Client: The site I have in mind centres on a methionine in an exposed strand of an iron-sulfur cluster assembly protein from Methylobacteriaceae.

The target sequence is: MAITRDHVLKALSTVTVDRGGTTLPGSGRLSQVVIDAGGRVMFSISIDPSEAERFEPVRREAEGRVLALPGVSSVLASLTSERPNAPGPGAPRQS

My starting nanobody is: QVQLQESGGGLVQAGGSLRLSCAASGNISLFAIMGWYRQAPGKEREFVAAIDSGGSTMYADSVKGRFTISRDNAKNTVYLQMNSLKPEDTAVYYCASFFGDYWGQGTQVTVSS

A model of the two together, with the target as the first chain:
Amino acid sequence: MAITRDHVLKALSTVTVDRGGTTLPGSGRLSQVVIDAGGRVMFSISIDPSEAERFEPVRREAEGRVLALPGVSSVLASLTSERPNAPGPGAPRQS
Amino acid sequence: QVQLQESGGGLVQAGGSLRLSCAASGNISLFAIMGWYRQAPGKEREFVAAIDSGGSTMYADSVKGRFTISRDNAKNTVYLQMNSLKPEDTAVYYCASFFGDYWGQGTQVTVSS
């Protein structure tokens, strides 16, 4: 029984990130979801460092929703405090 | 440029231990899940362990209790402590950034019986 990215995204759509009901996938904060053949699922949630305490419950809820899916053996959901590869002063554009 | 350098591989007897290191350049290890895959001859590449910037970890079932992943964010370095090694752990071990799609060149681990 193979878990798919669509299954994971659907489960994550039940997780909201604000009082307006913005879903985690709809928030622009969710990384690509990595799934391997053993049912291991990994993803990250982009936040500003000042948001870390507010988003820990979101991370925990997201982890739990995906872990509950059939075919998932373990989940690593992480908060990342960044804009990966954001252009710095010396980087004229992103690729 | 992004650079991942593995070290610590080698030949070890069954029951022995090795510690692999992966030094990363750039900002990749501060913002990403990093970890290890391995590939034995004739087999598909297999997940071993992952760790995020906050220290949360994930392990393949075949290595739980024997391997420990850790990281030093100040040095952008990830470590894999491998204990109670078995011949089935023989493989090339690759350090990886899971979302930036960066891989090291691999380090050979050979466990003799």

How do they meet?

Consultant: That methionine is the target's M42. With each chain numbered sequentially rather than by an antibody scheme, the binder's I33, F47, M58 and F98 gather around it, while its D52 rests on target S78 and its F99 on target S31. All the structures and binding effects here, however believable, are computed and not measured.

Client: What does F98W do in CDR3?

Consultant: It is predicted to diminish binding. F98 lies against target M42, whereas the tryptophan design has no reliable pose. The larger ring may not fit there.

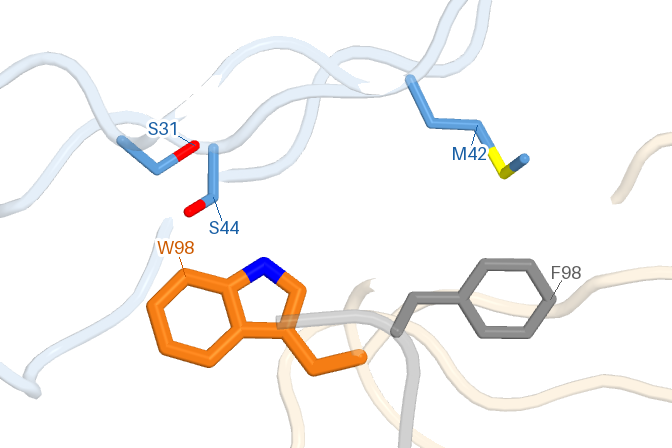
F98W is shown near target S31, M42 and S44, with the old side chain gray, the new one orange and target residues blue. Only one of the repeated predictions is pictured each time, with dashes for its possible hydrogen bonds; a bond that most other predictions lack is treated as absent in the text.

Client: And F31S in the binder's CDR1?

Consultant: The modelled interaction is about unchanged. Neither side chain keeps a steady hold on the target, so the ring seems dispensable. The parent sequence stays as it is.

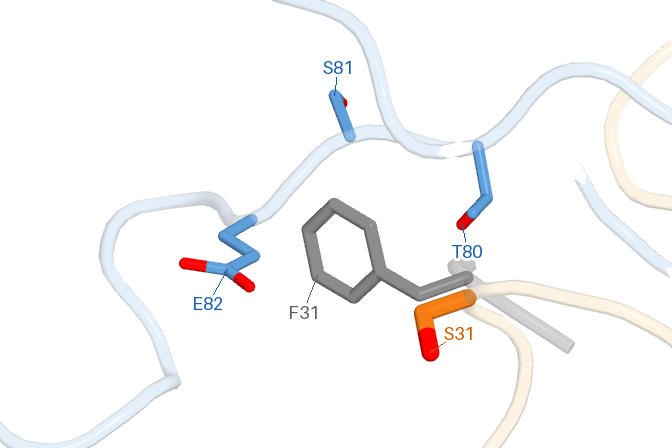
F31S is shown with target T80, S81 and E82.

Client: What about N27T, in the same loop?

Consultant: Predicted binding stays level. N27 only grazes target N85, and threonine finds no lasting partner. Binder F47 also loses contact with M42, at no evident cost. The replacement is not kept.

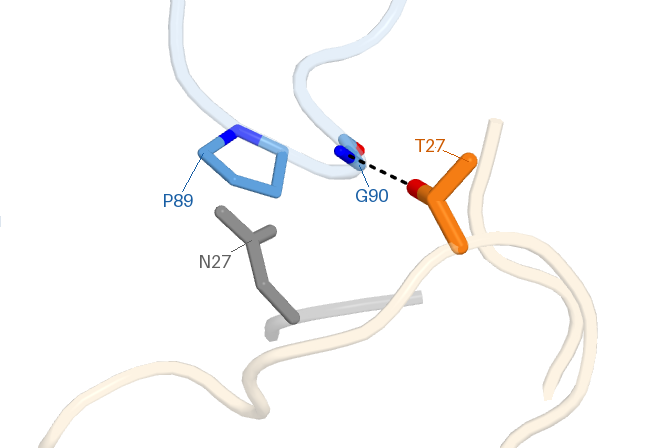
N27T is shown near target P89 and G90, with the old binder laid onto the new pose.

Client: How does S56R in CDR2 fare?

Consultant: It is predicted to boost binding, and becomes the parent sequence. Serine just brushes target L76. Arginine reaches the target's helix, forms a salt bridge with E56 and lies against R59 and L76, while binder F99 gains contact with M42. The bridge and added packing probably outweigh the nearby positive charge of R59.

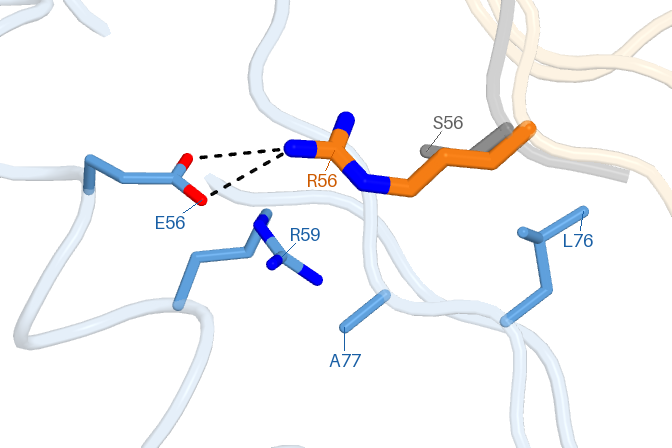
S56R is shown with target E56, R59, L76 and A77.

Client: What happens with S29H/M58D?

Consultant: The modelled interaction gets weaker. Binder M58 spreads across target R40, M42, S74, V75 and L76. Aspartate trades that for a salt bridge with R40 and a hydrogen bond to S74, and the pose shifts. H29 loses serine's faint touch on target T80. The new polar bonds probably cannot repay the lost packing, though either replacement could contribute.

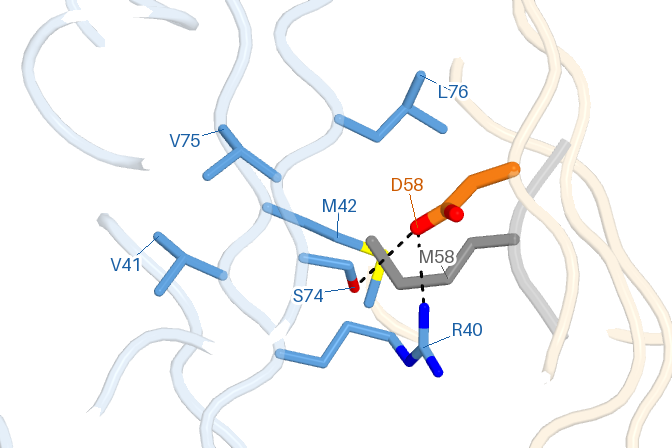
M58D is shown with target R40, M42, S74, V75 and L76.

Client: And S29H/R56W?

Consultant: This is expected to be a much weaker binder, with no dependable pose. Tryptophan cannot supply arginine's salt bridge to target E56. That seems a likelier cause than losing the marginal contact of S29, but the two are not separated.

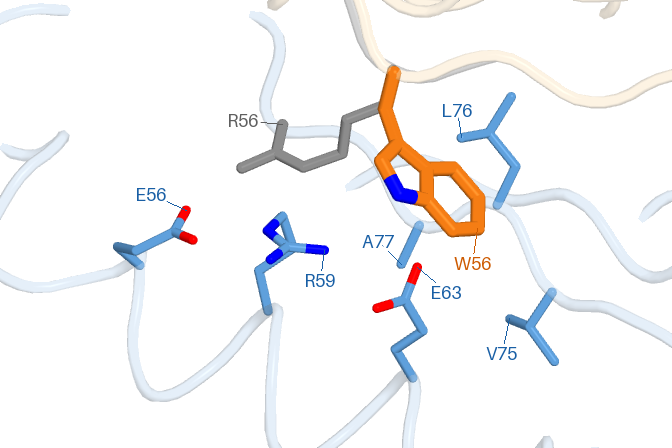
R56W is shown near target E56, R59 and L76, with the variant laid onto the earlier design's pose.

Client: What does D52L do in CDR2?

Consultant: It is predicted to diminish binding sharply. In the parent sequence, D52 rests on target L76 and S78 and hydrogen-bonds to S78. The leucine design has no convincing pose. Leucine is similar in size but cannot make that bond, which suggests this spot needs a polar partner.

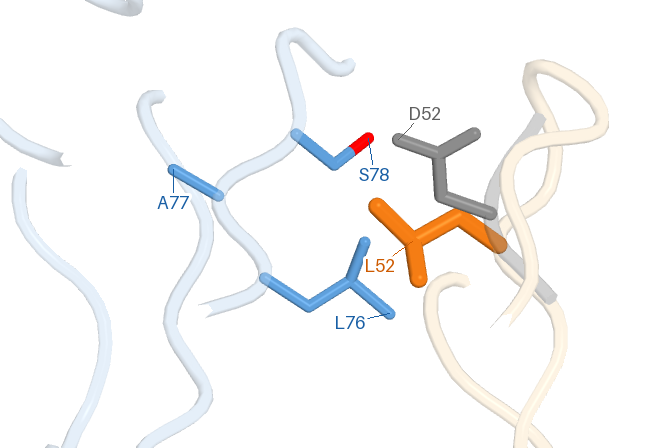
D52L is shown with target L76, A77 and S78.

Client: How about S29P/R56S?

Consultant: The modelled interaction weakens. Serine at binder position 56 gives up the bridge to target E56 and merely skims L76, while P29 grazes target E82 instead of T80. The pose moves, and binder I33 comes off M42. This fits arginine's earlier benefit, although proline may share responsibility.

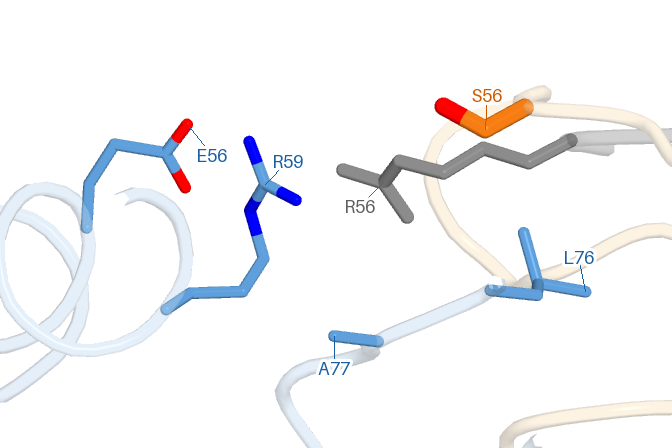
R56S is shown with target E56, R59, L76 and A77.

Client: What comes of D52E/F99D?

Consultant: The pair is predicted to boost binding, and both enter the parent sequence. E52 preserves the packing on target L76 and S78 and the hydrogen bond to S78. F99 covers target S31, V34, M42, F43 and S44, whereas D99 hardly reaches S44. Meanwhile binder I33 gains target F43, and binder S53 bonds to S78. Better seating along the strands may offset the lost ring, but neither replacement can be credited alone.

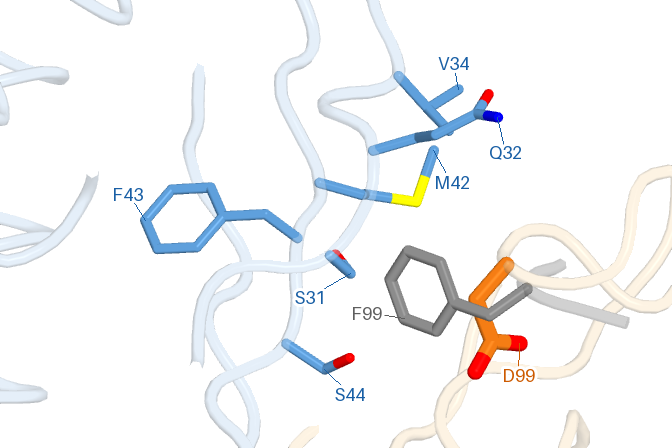
F99D is shown with target S31, V34, M42, F43 and S44.

Client: And M58V in CDR2?

Consultant: Expect a weaker binder. Valine still meets target R40 and L76 but loses M42, S74 and V75. Hydrophobic character alone seems insufficient: methionine's length and flexibility probably let it span a patch that valine and aspartate cannot.

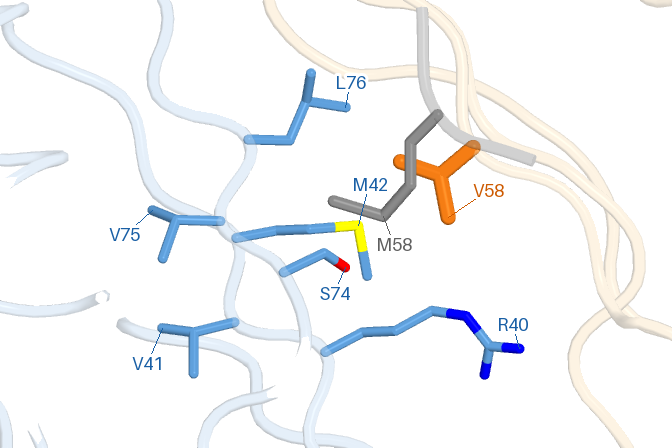
M58V is shown with target R40, M42, S74, V75 and L76.

Client: What about N27G/I33S/E52D/F98Y?

Consultant: The modelled interaction gets far weaker, and no trustworthy pose emerges. Binder I33 sits against target M42, F43 and S78, and F98 against M42, so shrinking one and adding a hydroxyl to the other may spoil a hydrophobic cluster. N27 has no steady partner, and aspartate at 52 serves in earlier designs, making those less likely causes. None is isolated, however.

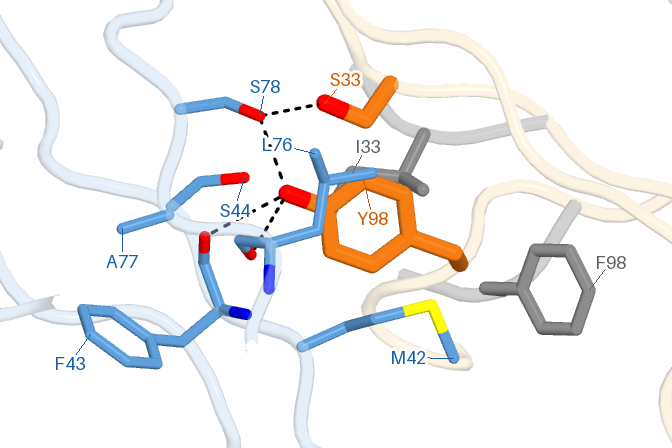
F98Y and I33S are shown with target M42, F43, S44, L76 and S78.

Client: How does A50L in CDR2 turn out?

Consultant: It is expected to be a far weaker binder. Alanine scarcely touches target M42 and L76, while leucine presses on both, and binder R56 gains contact with L76. These added contacts do not explain the result. Crowding in a tight space is one possibility.

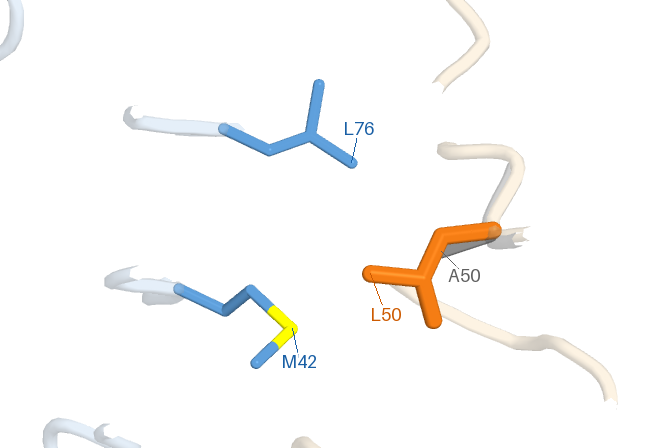
A50L is shown with target M42 and L76.

Client: And A32P in CDR1?

Consultant: The modelled interaction gets stronger, so proline joins the parent sequence. It keeps alanine's contact with target T80 and adds S44. The pose shifts, and CDR3 engages a target loop: binder D101 makes a backbone-to-backbone hydrogen bond with G90, and binder Y102 bonds to the A86 backbone and rests on P87. Proline may stiffen CDR1 in a shape that suits this arrangement.

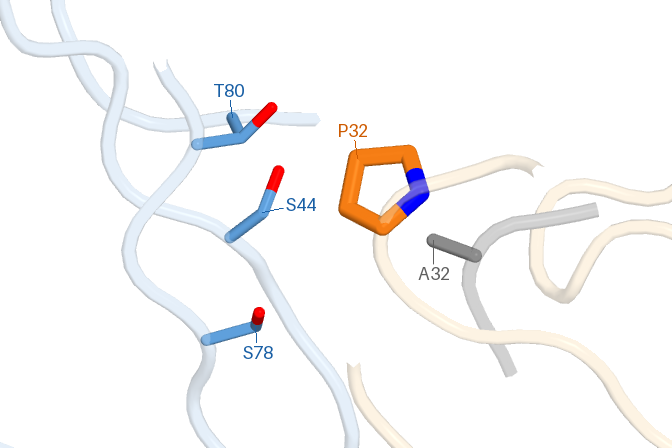
A32P is shown with target S44, S78 and T80.

Client: What does L30S/S53N/G54A/F98V give?

Consultant: This design is expected to be a stronger binder and becomes the parent sequence. Binder S30 settles against target E82, which leucine only brushes. N53 keeps the hydrogen bond to the target's L79 backbone but drops the one to S78, and A54, like glycine, has no steady contact. V98 holds target V34 and M42 while releasing F43.

Binder D99 now hydrogen-bonds to target S31 and S44, although I33 leaves L76 and Y102 leaves P87. The smaller valine may let its neighbour approach those serines, but the gain belongs to the whole set.

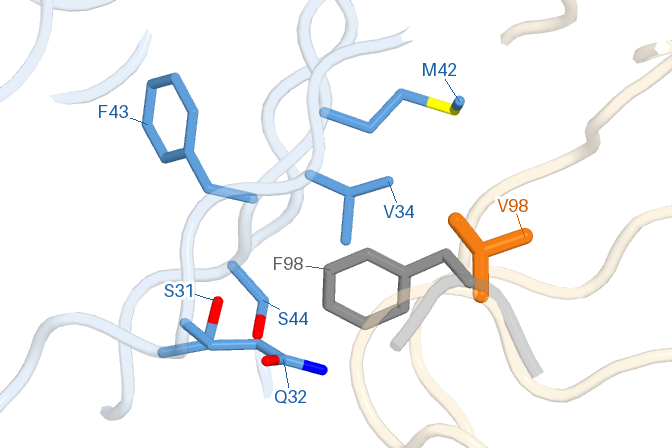
F98V is shown with target V34, M42, F43 and S44.

Client: What about P32K/R56S?

Consultant: Predicted binding falls steeply, and the pose becomes uncertain. The design gives up both proline's fit against target S44 and T80 and arginine's bridge to target E56. Each is predicted to help when introduced alone, so both losses plausibly count.

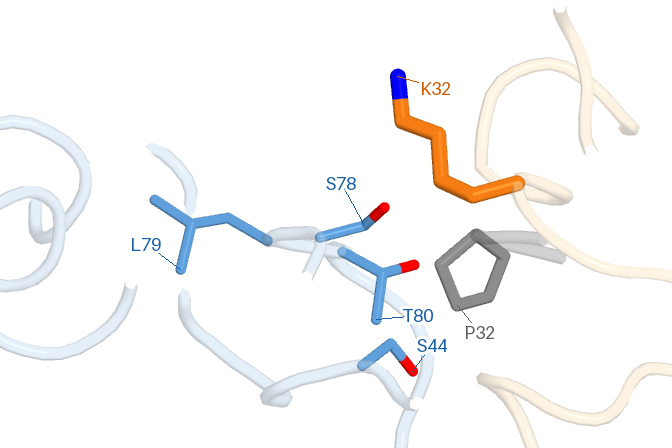
P32K is shown with target S44, S78, L79 and T80.

Client: And S30M/D99Y?

Consultant: The modelled interaction holds about steady, and the parent sequence is retained. M30 lies on target E82 as serine does. Y99 keeps hydrogen bonds to target S31 and S44, adds packing on Q32 and V34, and swaps a backbone bond with Q32 for a bond to the backbone of S44. Binder V98 loses V34, and Y102 loses P89. The exchanges may cancel, and a negative charge at 99 appears unnecessary.

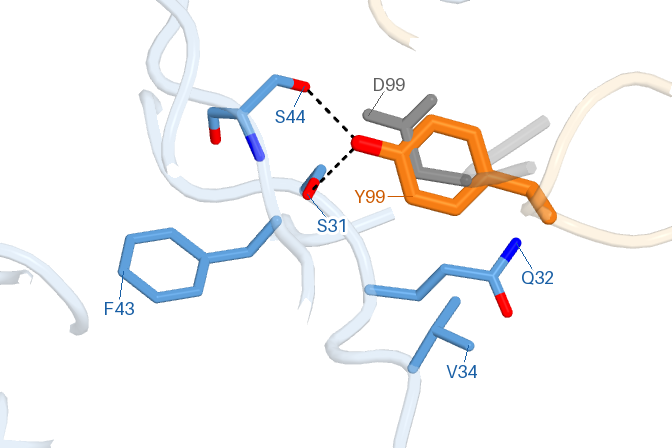
D99Y is shown with target S31, Q32, V34 and S44.

Client: How does R56H/T57A/D99E/D101S fare?

Consultant: Together they are predicted to diminish binding. Histidine only skims target E56, R59 and L76, with no salt bridge. A57 grazes L76 just as threonine does. E99 still bonds to target S31 and S44 and now lies on F43, while S101 makes a backbone bond with target G90, which D101 only brushes in the parent sequence. With the CDR3 replacements still making bonds, the missing bridge is the likeliest cause, though it is not isolated.

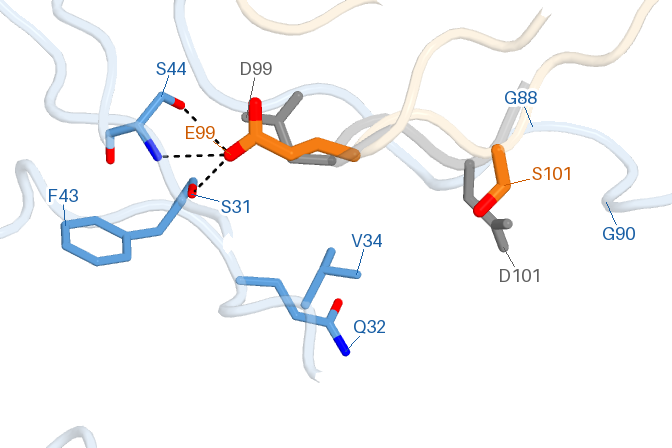
D99E and D101S are shown with target S31, F43, S44, G88 and G90.

Client: What happens with S30Y/R56V?

Consultant: A much weaker binder is expected, without a credible pose. Valine is too short and nonpolar to pair with target E56. Tyrosine may also be awkward beside target E82, where serine and methionine both fit, so the loss cannot be assigned to one replacement.

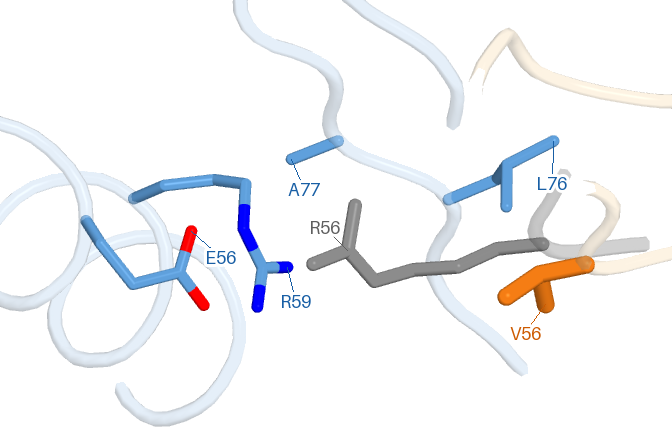
R56V is shown with target E56, R59, L76 and A77.

Client: Which design comes out best overall?

Consultant: The one carrying L30S/A32P/D52E/S53N/G54A/S56R/F98V/F99D. It is expected to be a far stronger binder than the start, and its interface is modelled with confidence.

Its sequence is: QVQLQESGGGLVQAGGSLRLSCAASGNISSFPIMGWYRQAPGKEREFVAAIENAGRTMYADSVKGRFTISRDNAKNTVYLQMNSLKPEDTAVYYCASVDGDYWGQGTQVTVSS

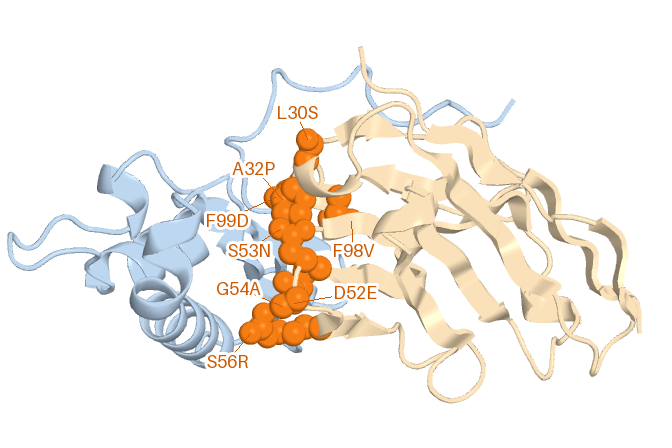
The whole final complex is shown with the target pale blue, the binder pale orange and the side chains that differ from the start as orange spheres.

Client: So what does this target want from a binder?

Consultant: The predictions favor a snug hydrophobic cover over target M42, supplied by binder I33, F47, V98 and a long, flexible M58 that also reaches L76. Around it they favor polar partners: an acidic residue at 52 for target S78, a hydrogen-bond donor at 53 for the L79 backbone, and arginine at 56 for target E56. At 99, aspartate or tyrosine can bond to target S31 and S44.

They also favor proline at 32 against target S44 and T80, in a pose where binder G100, Y102 and W103 meet the target loop from G88 to P92. Binder positions 27 and 31 appear to matter little.

They argue against leucine at 50 or 52, tryptophan at 98 and a shorter residue at 58. Every design that gives up R56 is also predicted to bind more weakly, though always alongside other replacements. Extra contact is no guarantee on this surface, where the size of a side chain seems to matter as much as its chemistry.